# Minibinder variants against PurS

The target is PurS, a subunit of phosphoribosylformylglycinamidine synthase, from Alicyclobacillus.

Target sequence: MKTFDVEVRVWLKPSVFDPQGHAVEQALHTLGFDGAQNVRIGKYMHLTVTGDTEEEARKSVEQMCERVLSNPVMETYAYELKETVV

Starting sequence of the 91-residue minibinder: SDPNYFLLYQYRSLRDYARLMLGWAKQEAAKGPGGRARVREQLERLLDEFRAFKREIARRYAAMSPNTRANIAAVDRQFEDIFRQFRALIQ

Here is the predicted structure of the unmutated complex.
């Protein structure tokens, strides 16, 4: 049984309008940062997982991302996984 | 132990997006007919995504636990309110 540190990034697909990114962009323009364009907001997550092998841990993380950590209809994810040294 | 519980998480995620869209839509619709037209376009896209997701829920509904079904129904009512407000902006 091994433990892995996982970093996950989740963001809206390019075709999906981002109202939160739009709001941030407008706020930046109000403050004079007019060159800030196409602001997009995403989620960054850390977690640990366990598995007998790295391959098993990766499959588990991919299921977590596809089922819970992202909405695959609207979002894309990427993750990095590294074995934890106790 | 409901293998379809993940659909509830995804449904809530779509509801949260719809709430953010409604916030944007209120400001956009206030800009006049052009803004209302953009709001109408985004409502149509949001409804398409909602209907597609509802079909996925429907396919698995019989296998869901009573607790999961109850939580789905609560989110359904939240969507009904969101869409009601959305439509009112473009009337």

The site draws on two stretches of the target. One includes Leu12, Val16, Phe17, Pro19, Gln20 and His22, and the other runs from Glu66 to Glu75. All structures and binding effects here are computed, not measured. Each design is made from, and compared with, the best one so far, called the template.

## The face of binder helix 1

Design 1 changes Tyr17 to Leu and Trp24 to Val. The binder's Tyr17 lies against target Val16, Pro19 and Met74 and hydrogen-bonds to the backbone of target Phe17, while its Trp24 meets target Phe17 and His22. The mutant should bind far less avidly than the template. It has no reliable modelled placement, plausibly because two smaller side chains cannot cover the surface that the rings do.

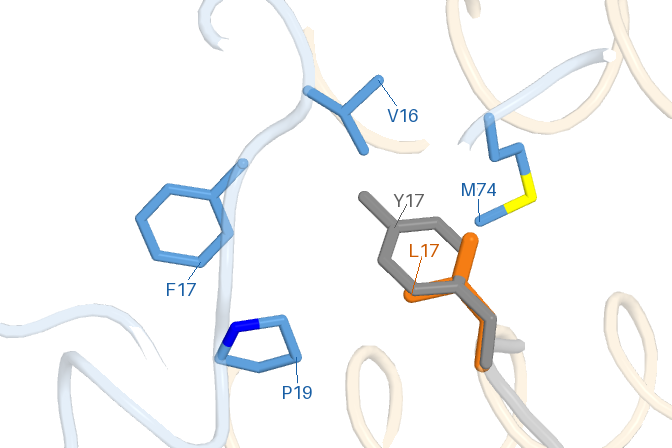
Tyr17 to Leu, overlaid on the template's pose, with the old side chain gray, the new one orange, and target Val16, Phe17, Pro19 and Met74 blue. Dashes in these pictures mark polar contacts in a single prediction; only those that persist from model to model count as bonds in the text.

Design 2 changes Gln10 to Val and Ser13 to His. Gln10 hydrogen-bonds to the backbone of target Glu66 and Arg67, bonds through its own backbone to target Asn71, and touches target Pro72. Ser13 only grazes target Asn71. The prediction for this variant is a loss in affinity. Its position on the target is uncertain. Valine cannot make side-chain hydrogen bonds and histidine may crowd the loop, so either could be responsible.

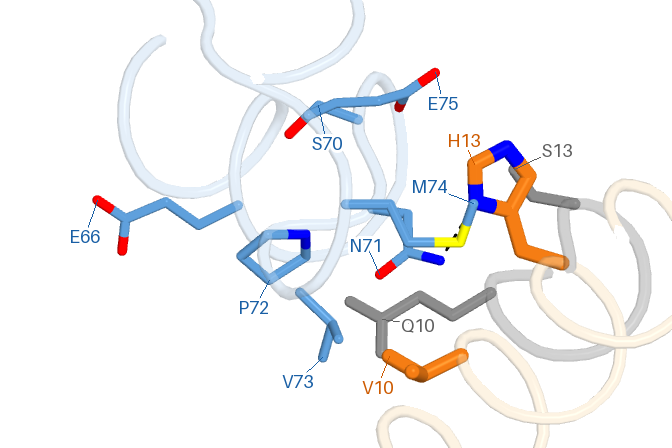
Gln10 to Val and Ser13 to His, with target Glu66 and Ser70 through Glu75.

Design 3 pairs Leu14 to Arg with Tyr17 to Leu. Both original residues contact target Met74. Together the changes are expected to yield a looser binder. No dependable pose emerges. A charge beside methionine and the missing ring are both plausible costs.

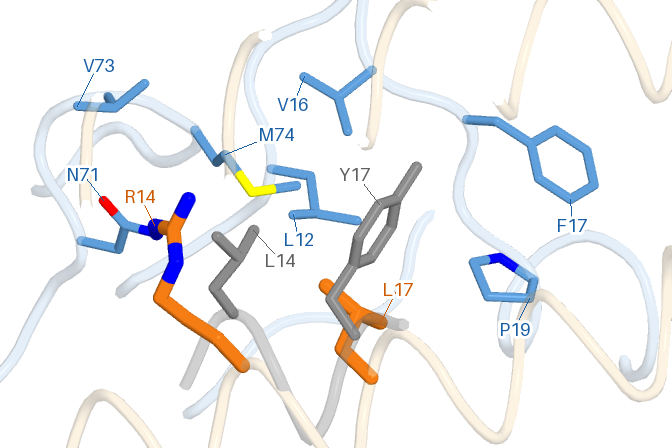
Leu14 to Arg and Tyr17 to Leu, among target residues including Val16, Phe17, Pro19 and Met74.

Design 4 changes Met21, which rests on target Phe17 and Pro19, to Lys. With the template as the baseline, this sharply lowers predicted affinity. The complex cannot be modelled with confidence, probably because this nonpolar patch offers nothing to offset burying a charge.

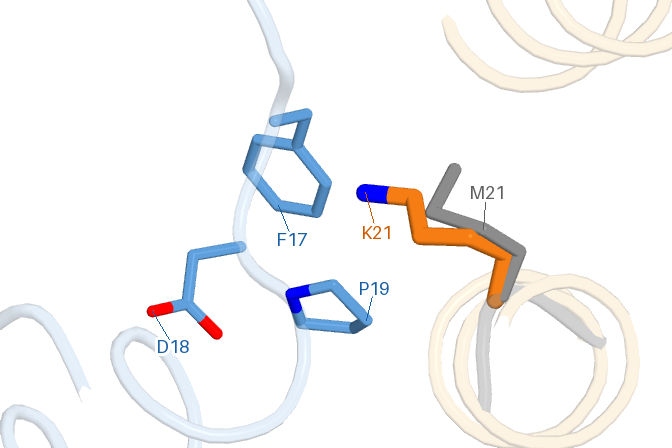
Met21 to Lys, overlaid on the template's pose, with target Phe17, Asp18 and Pro19.

Design 5 changes only Tyr17, which bridges the two stretches of the site, to Val. Modelled engagement of the target wanes greatly. The binder's placement is again unclear. A short, branched side chain presumably lacks the reach of the ring, and it has no hydroxyl to offer the target backbone.

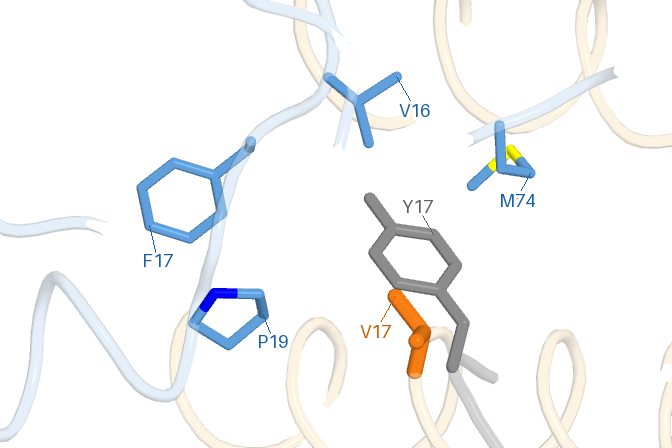
Tyr17 to Val, with target Val16, Phe17, Pro19 and Met74.

Design 6 combines Tyr17 to Val with Met21 to Phe, replacing two neighbours of target Pro19. This mutant should bind much less avidly than the template. Its contacts cannot be assigned reliably, but a ring at binder position 21 apparently does not make up for the one removed at 17.

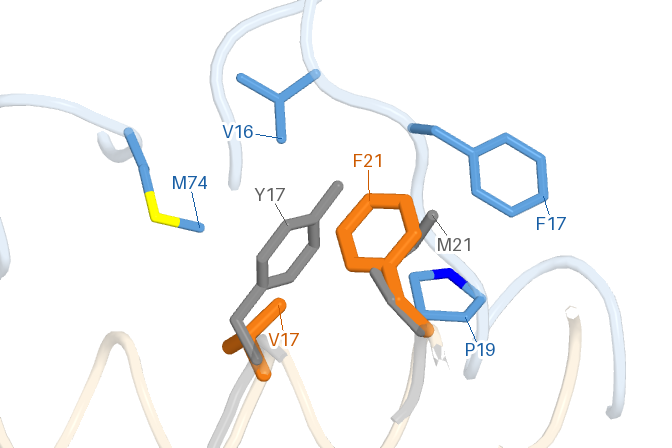
Tyr17 to Val and Met21 to Phe, overlaid on the template's pose, with target Val16, Phe17, Pro19 and Met74.

## The binder's C-terminus and helix 2

Design 7 changes the terminal Gln91, which has no lasting contact with the target, to Asn. The computed result is essentially no change in affinity. Asparagine makes no lasting contact either, and the starting sequence remains the template.

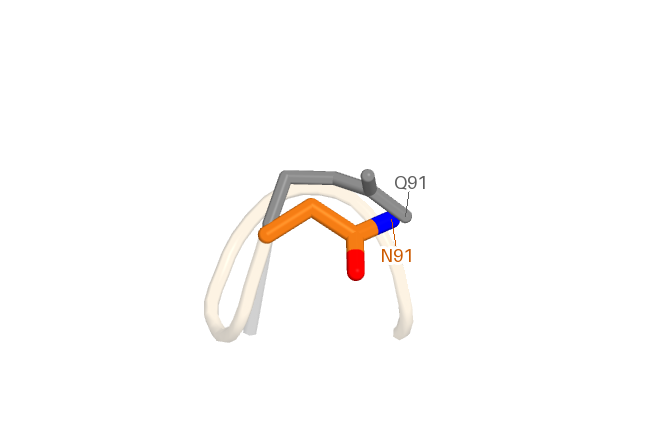
Gln91 to Asn, with no target residue near enough to draw.

Design 8 changes Glu49, which sits in helix 2 against target Val73, to Leu. This is predicted to yield a far tighter binder, and it becomes the template. Leucine touches the same valine, so the likely benefit is a nonpolar partner in place of a carboxylate that is costly to strip of water. Helix 1 contacts also shift: binder Tyr17 gains target Leu12, and target Pro19 trades binder Tyr17 and Leu20 for Trp24.

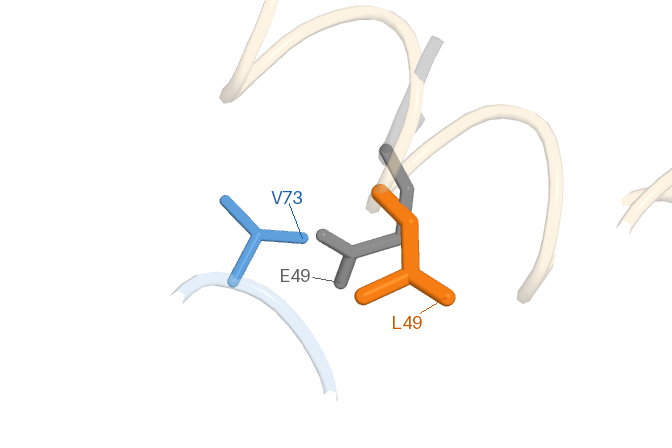
Glu49 to Leu, beside target Val73.

## Contacts with target Arg67 and Pro19

Design 9 changes Phe6 to Gln and Met21 to Trp. Phe6 leans on target Arg67, and Met21 on target Phe17 and Pro19. Relative to the template, the pair greatly lowers predicted affinity. Both new residues keep those partners, and binder Leu14 gains target Met74. However, binder Tyr17 gives up target Val16 and its bond to the Phe17 backbone for a bond to target Glu75, while binder Gln10 loses its bond to target Arg67. The bulky tryptophan may displace the tyrosine, though neither change is tested alone.

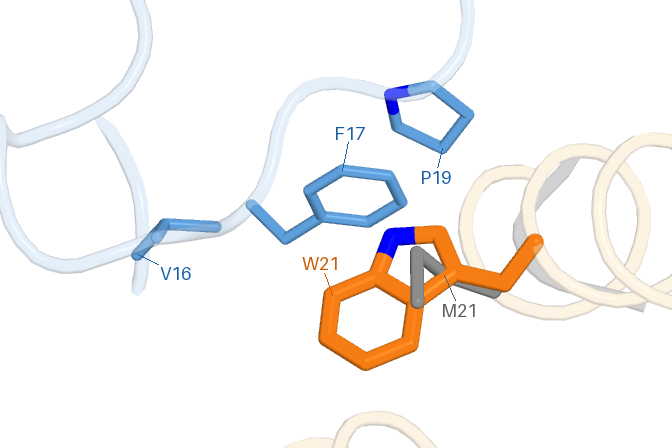
Met21 to Trp, with target Val16, Phe17 and Pro19.

Design 10 changes Phe6 to Met and Leu20 to Ile. In the template they touch target Arg67 and Gln20, respectively. Predicted engagement falls steeply. Both contacts survive and isoleucine adds target Pro19, so the contacts do not explain the loss.

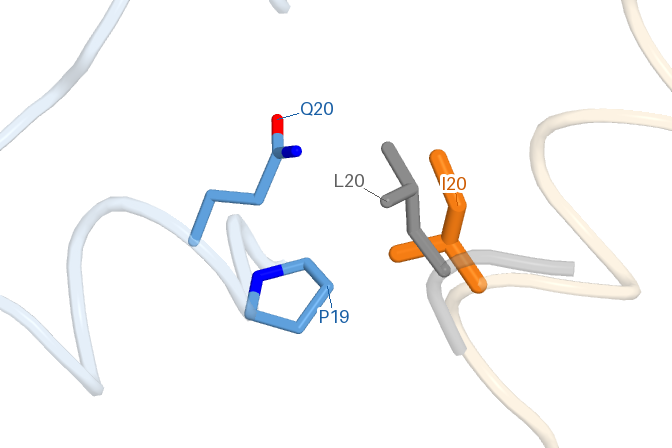
Leu20 to Ile, with target Pro19 and Gln20.

## Around target Val73

Design 11 changes Phe53, a helix 2 neighbour of target Val73, to Gln. The mutant should bind more avidly than the template, and it is carried forward. Glutamine keeps the valine contact and hydrogen-bonds to target Asn71, which probably suits a spot where polar and nonpolar groups adjoin. Binder Tyr17, Leu49 and Ala52 also pick up target Pro19, Met74 and Val73, respectively.

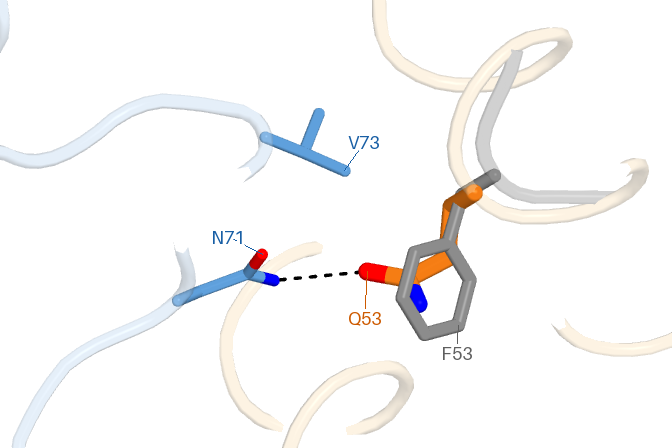
Phe53 to Gln, with target Asn71 and Val73.

Design 12 changes Glu56, farther along helix 2 and without a consistent target partner, to Ile. The prediction is about the same affinity, and the template stays. Isoleucine just brushes target Val73, while binder Ala52 loses it. This position may be too peripheral for a nonpolar side chain to help.

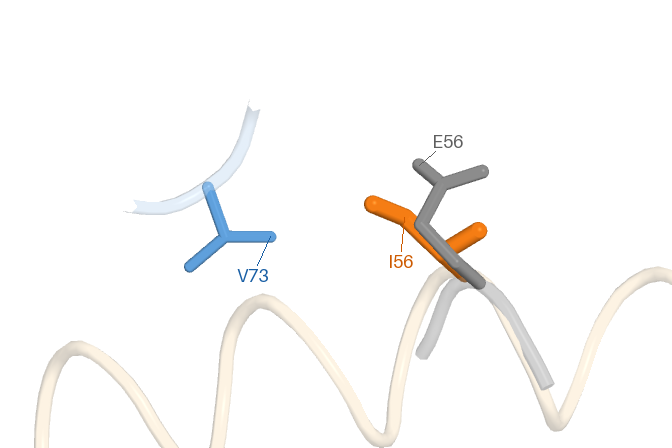
Glu56 to Ile, near target Val73.

## Around target Val68 and Phe17

Design 13 changes Phe6, next to target Arg67, to Leu, and Met21, over target Phe17 and Pro19, to Ala. These changes are expected to yield a looser binder. Leucine reaches target Arg67 and Val68, but alanine retains only a glancing contact with Pro19. Uncovering that patch is a likely cost, although the change at binder position 6 may contribute.

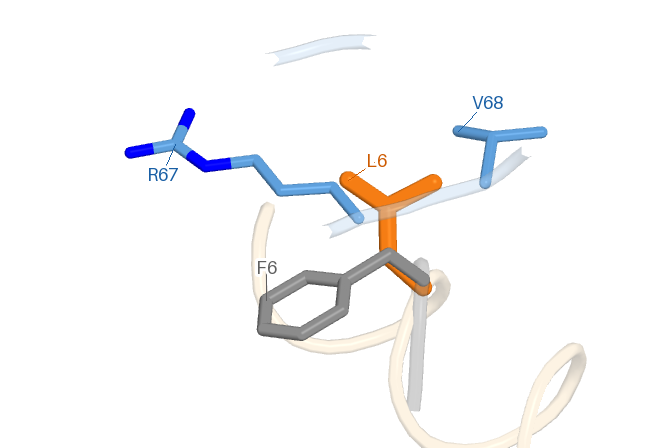
Phe6 to Leu, with target Arg67 and Val68.

Design 14 changes Trp24, which now spans target Phe17, Pro19 and His22, to Leu. Against the template, this lowers computed affinity. Leucine keeps only Phe17 of the three, binder Tyr17 loses target Leu12, and binder Gln42 loses target Phe17. The broad indole seems both to cover the surface and to steady nearby contacts.

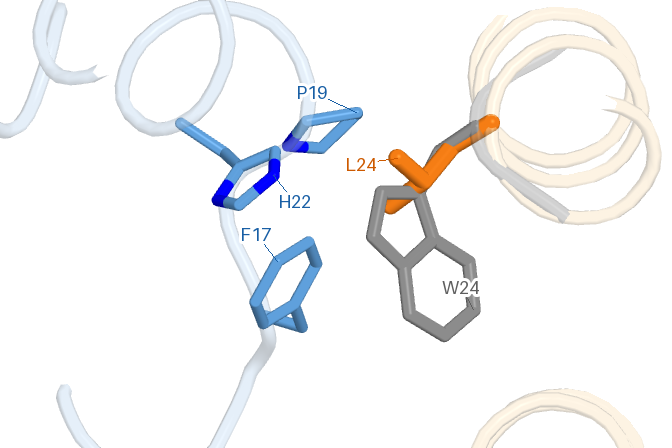
Trp24 to Leu, with target Phe17, Pro19 and His22.

Design 15 changes Leu8 to Val and Tyr9 to Ile in helix 1. Leu8 has no regular target contact, and Tyr9 lies against target Val68. Predicted engagement intensifies, and both changes enter the template. Val8 stays out of the interface, Ile9 still meets target Val68, and binder Gln10 loses a packing contact with target Arg67. Isoleucine may fit the valine more neatly, but the contacts give no clear explanation and neither change can be credited alone.

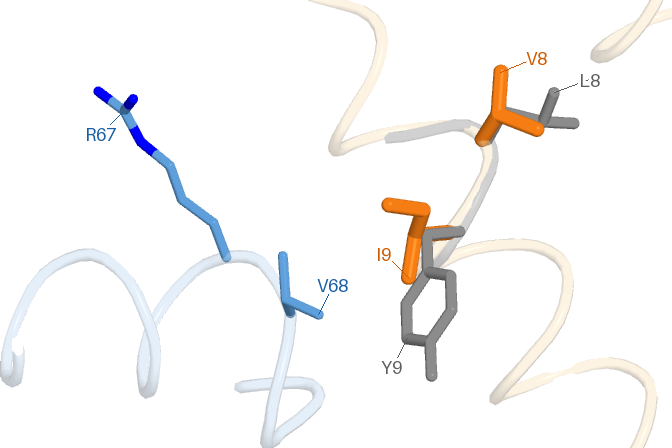
Leu8 to Val and Tyr9 to Ile, with target Arg67 and Val68.

Design 16 changes Gln42, which reaches from helix 2 to target Phe17, to Val. The mutant should bind less avidly than the template. Valine holds no stable contact with the target, probably because it is too short to reach the ring.

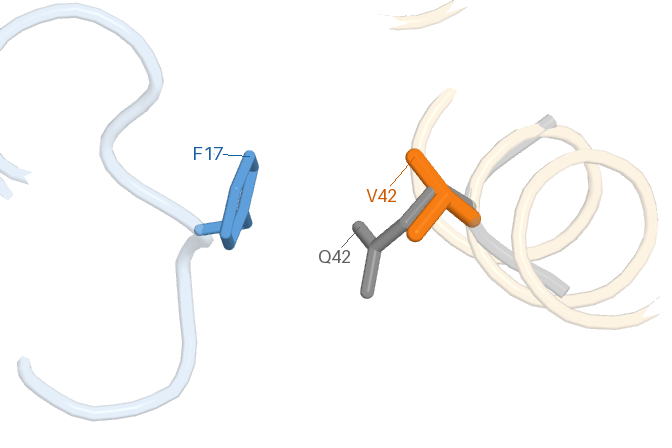
Gln42 to Val, with target Phe17.

Design 17 changes Met21, still against target Phe17 and Pro19, to Leu. The modelled result is no appreciable change in affinity, so methionine stays. Leucine keeps both contacts, suggesting that either medium-sized nonpolar side chain serves here.

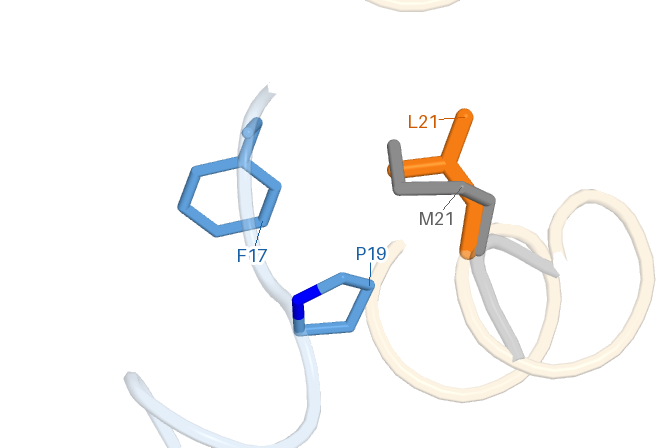
Met21 to Leu, with target Phe17 and Pro19.

## The whole interface

The best overall is design 15, which carries Leu8 to Val, Tyr9 to Ile, Glu49 to Leu and Phe53 to Gln. It is predicted to bind far better than the start, with a confidently modelled interface.

Final sequence: SDPNYFLVIQYRSLRDYARLMLGWAKQEAAKGPGGRARVREQLERLLDLFRAQKREIARRYAAMSPNTRANIAAVDRQFEDIFRQFRALIQ

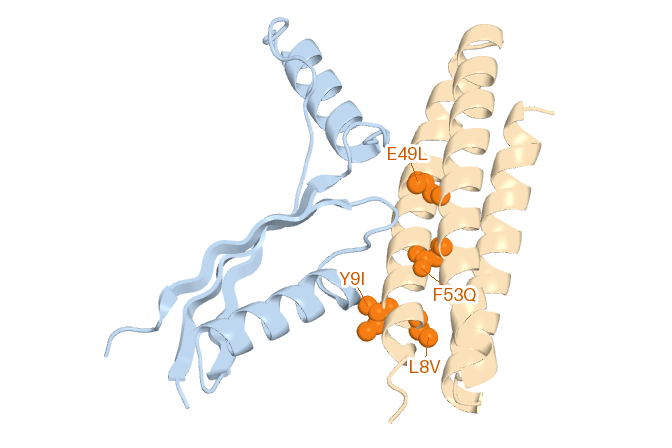
The final complex, with the target pale blue, the binder pale orange and side chains that differ from the start as orange spheres.

On binder helix 1, the predictions favor Tyr17 for its reach and its hydrogen bond to the target backbone, Met or Leu at 21, and a broad Trp24, together covering target Phe17 and Pro19. They also favor Phe6 against target Arg67, Val8 with Ile9 near target Val68, and a hydrogen-bonding Gln10, though this evidence comes only from paired changes. On helix 2, they favor a long side chain such as Gln42 beside target Phe17, nonpolar Leu49 against target Val73, and polar Gln53 bonded to target Asn71.

They disfavor lysine at binder position 21 and glutamate at 49, where charges face nonpolar surface, and smaller aliphatic side chains at 17, 24 or 42. The changes tried at the outlying positions 56 and 91 make little predicted difference.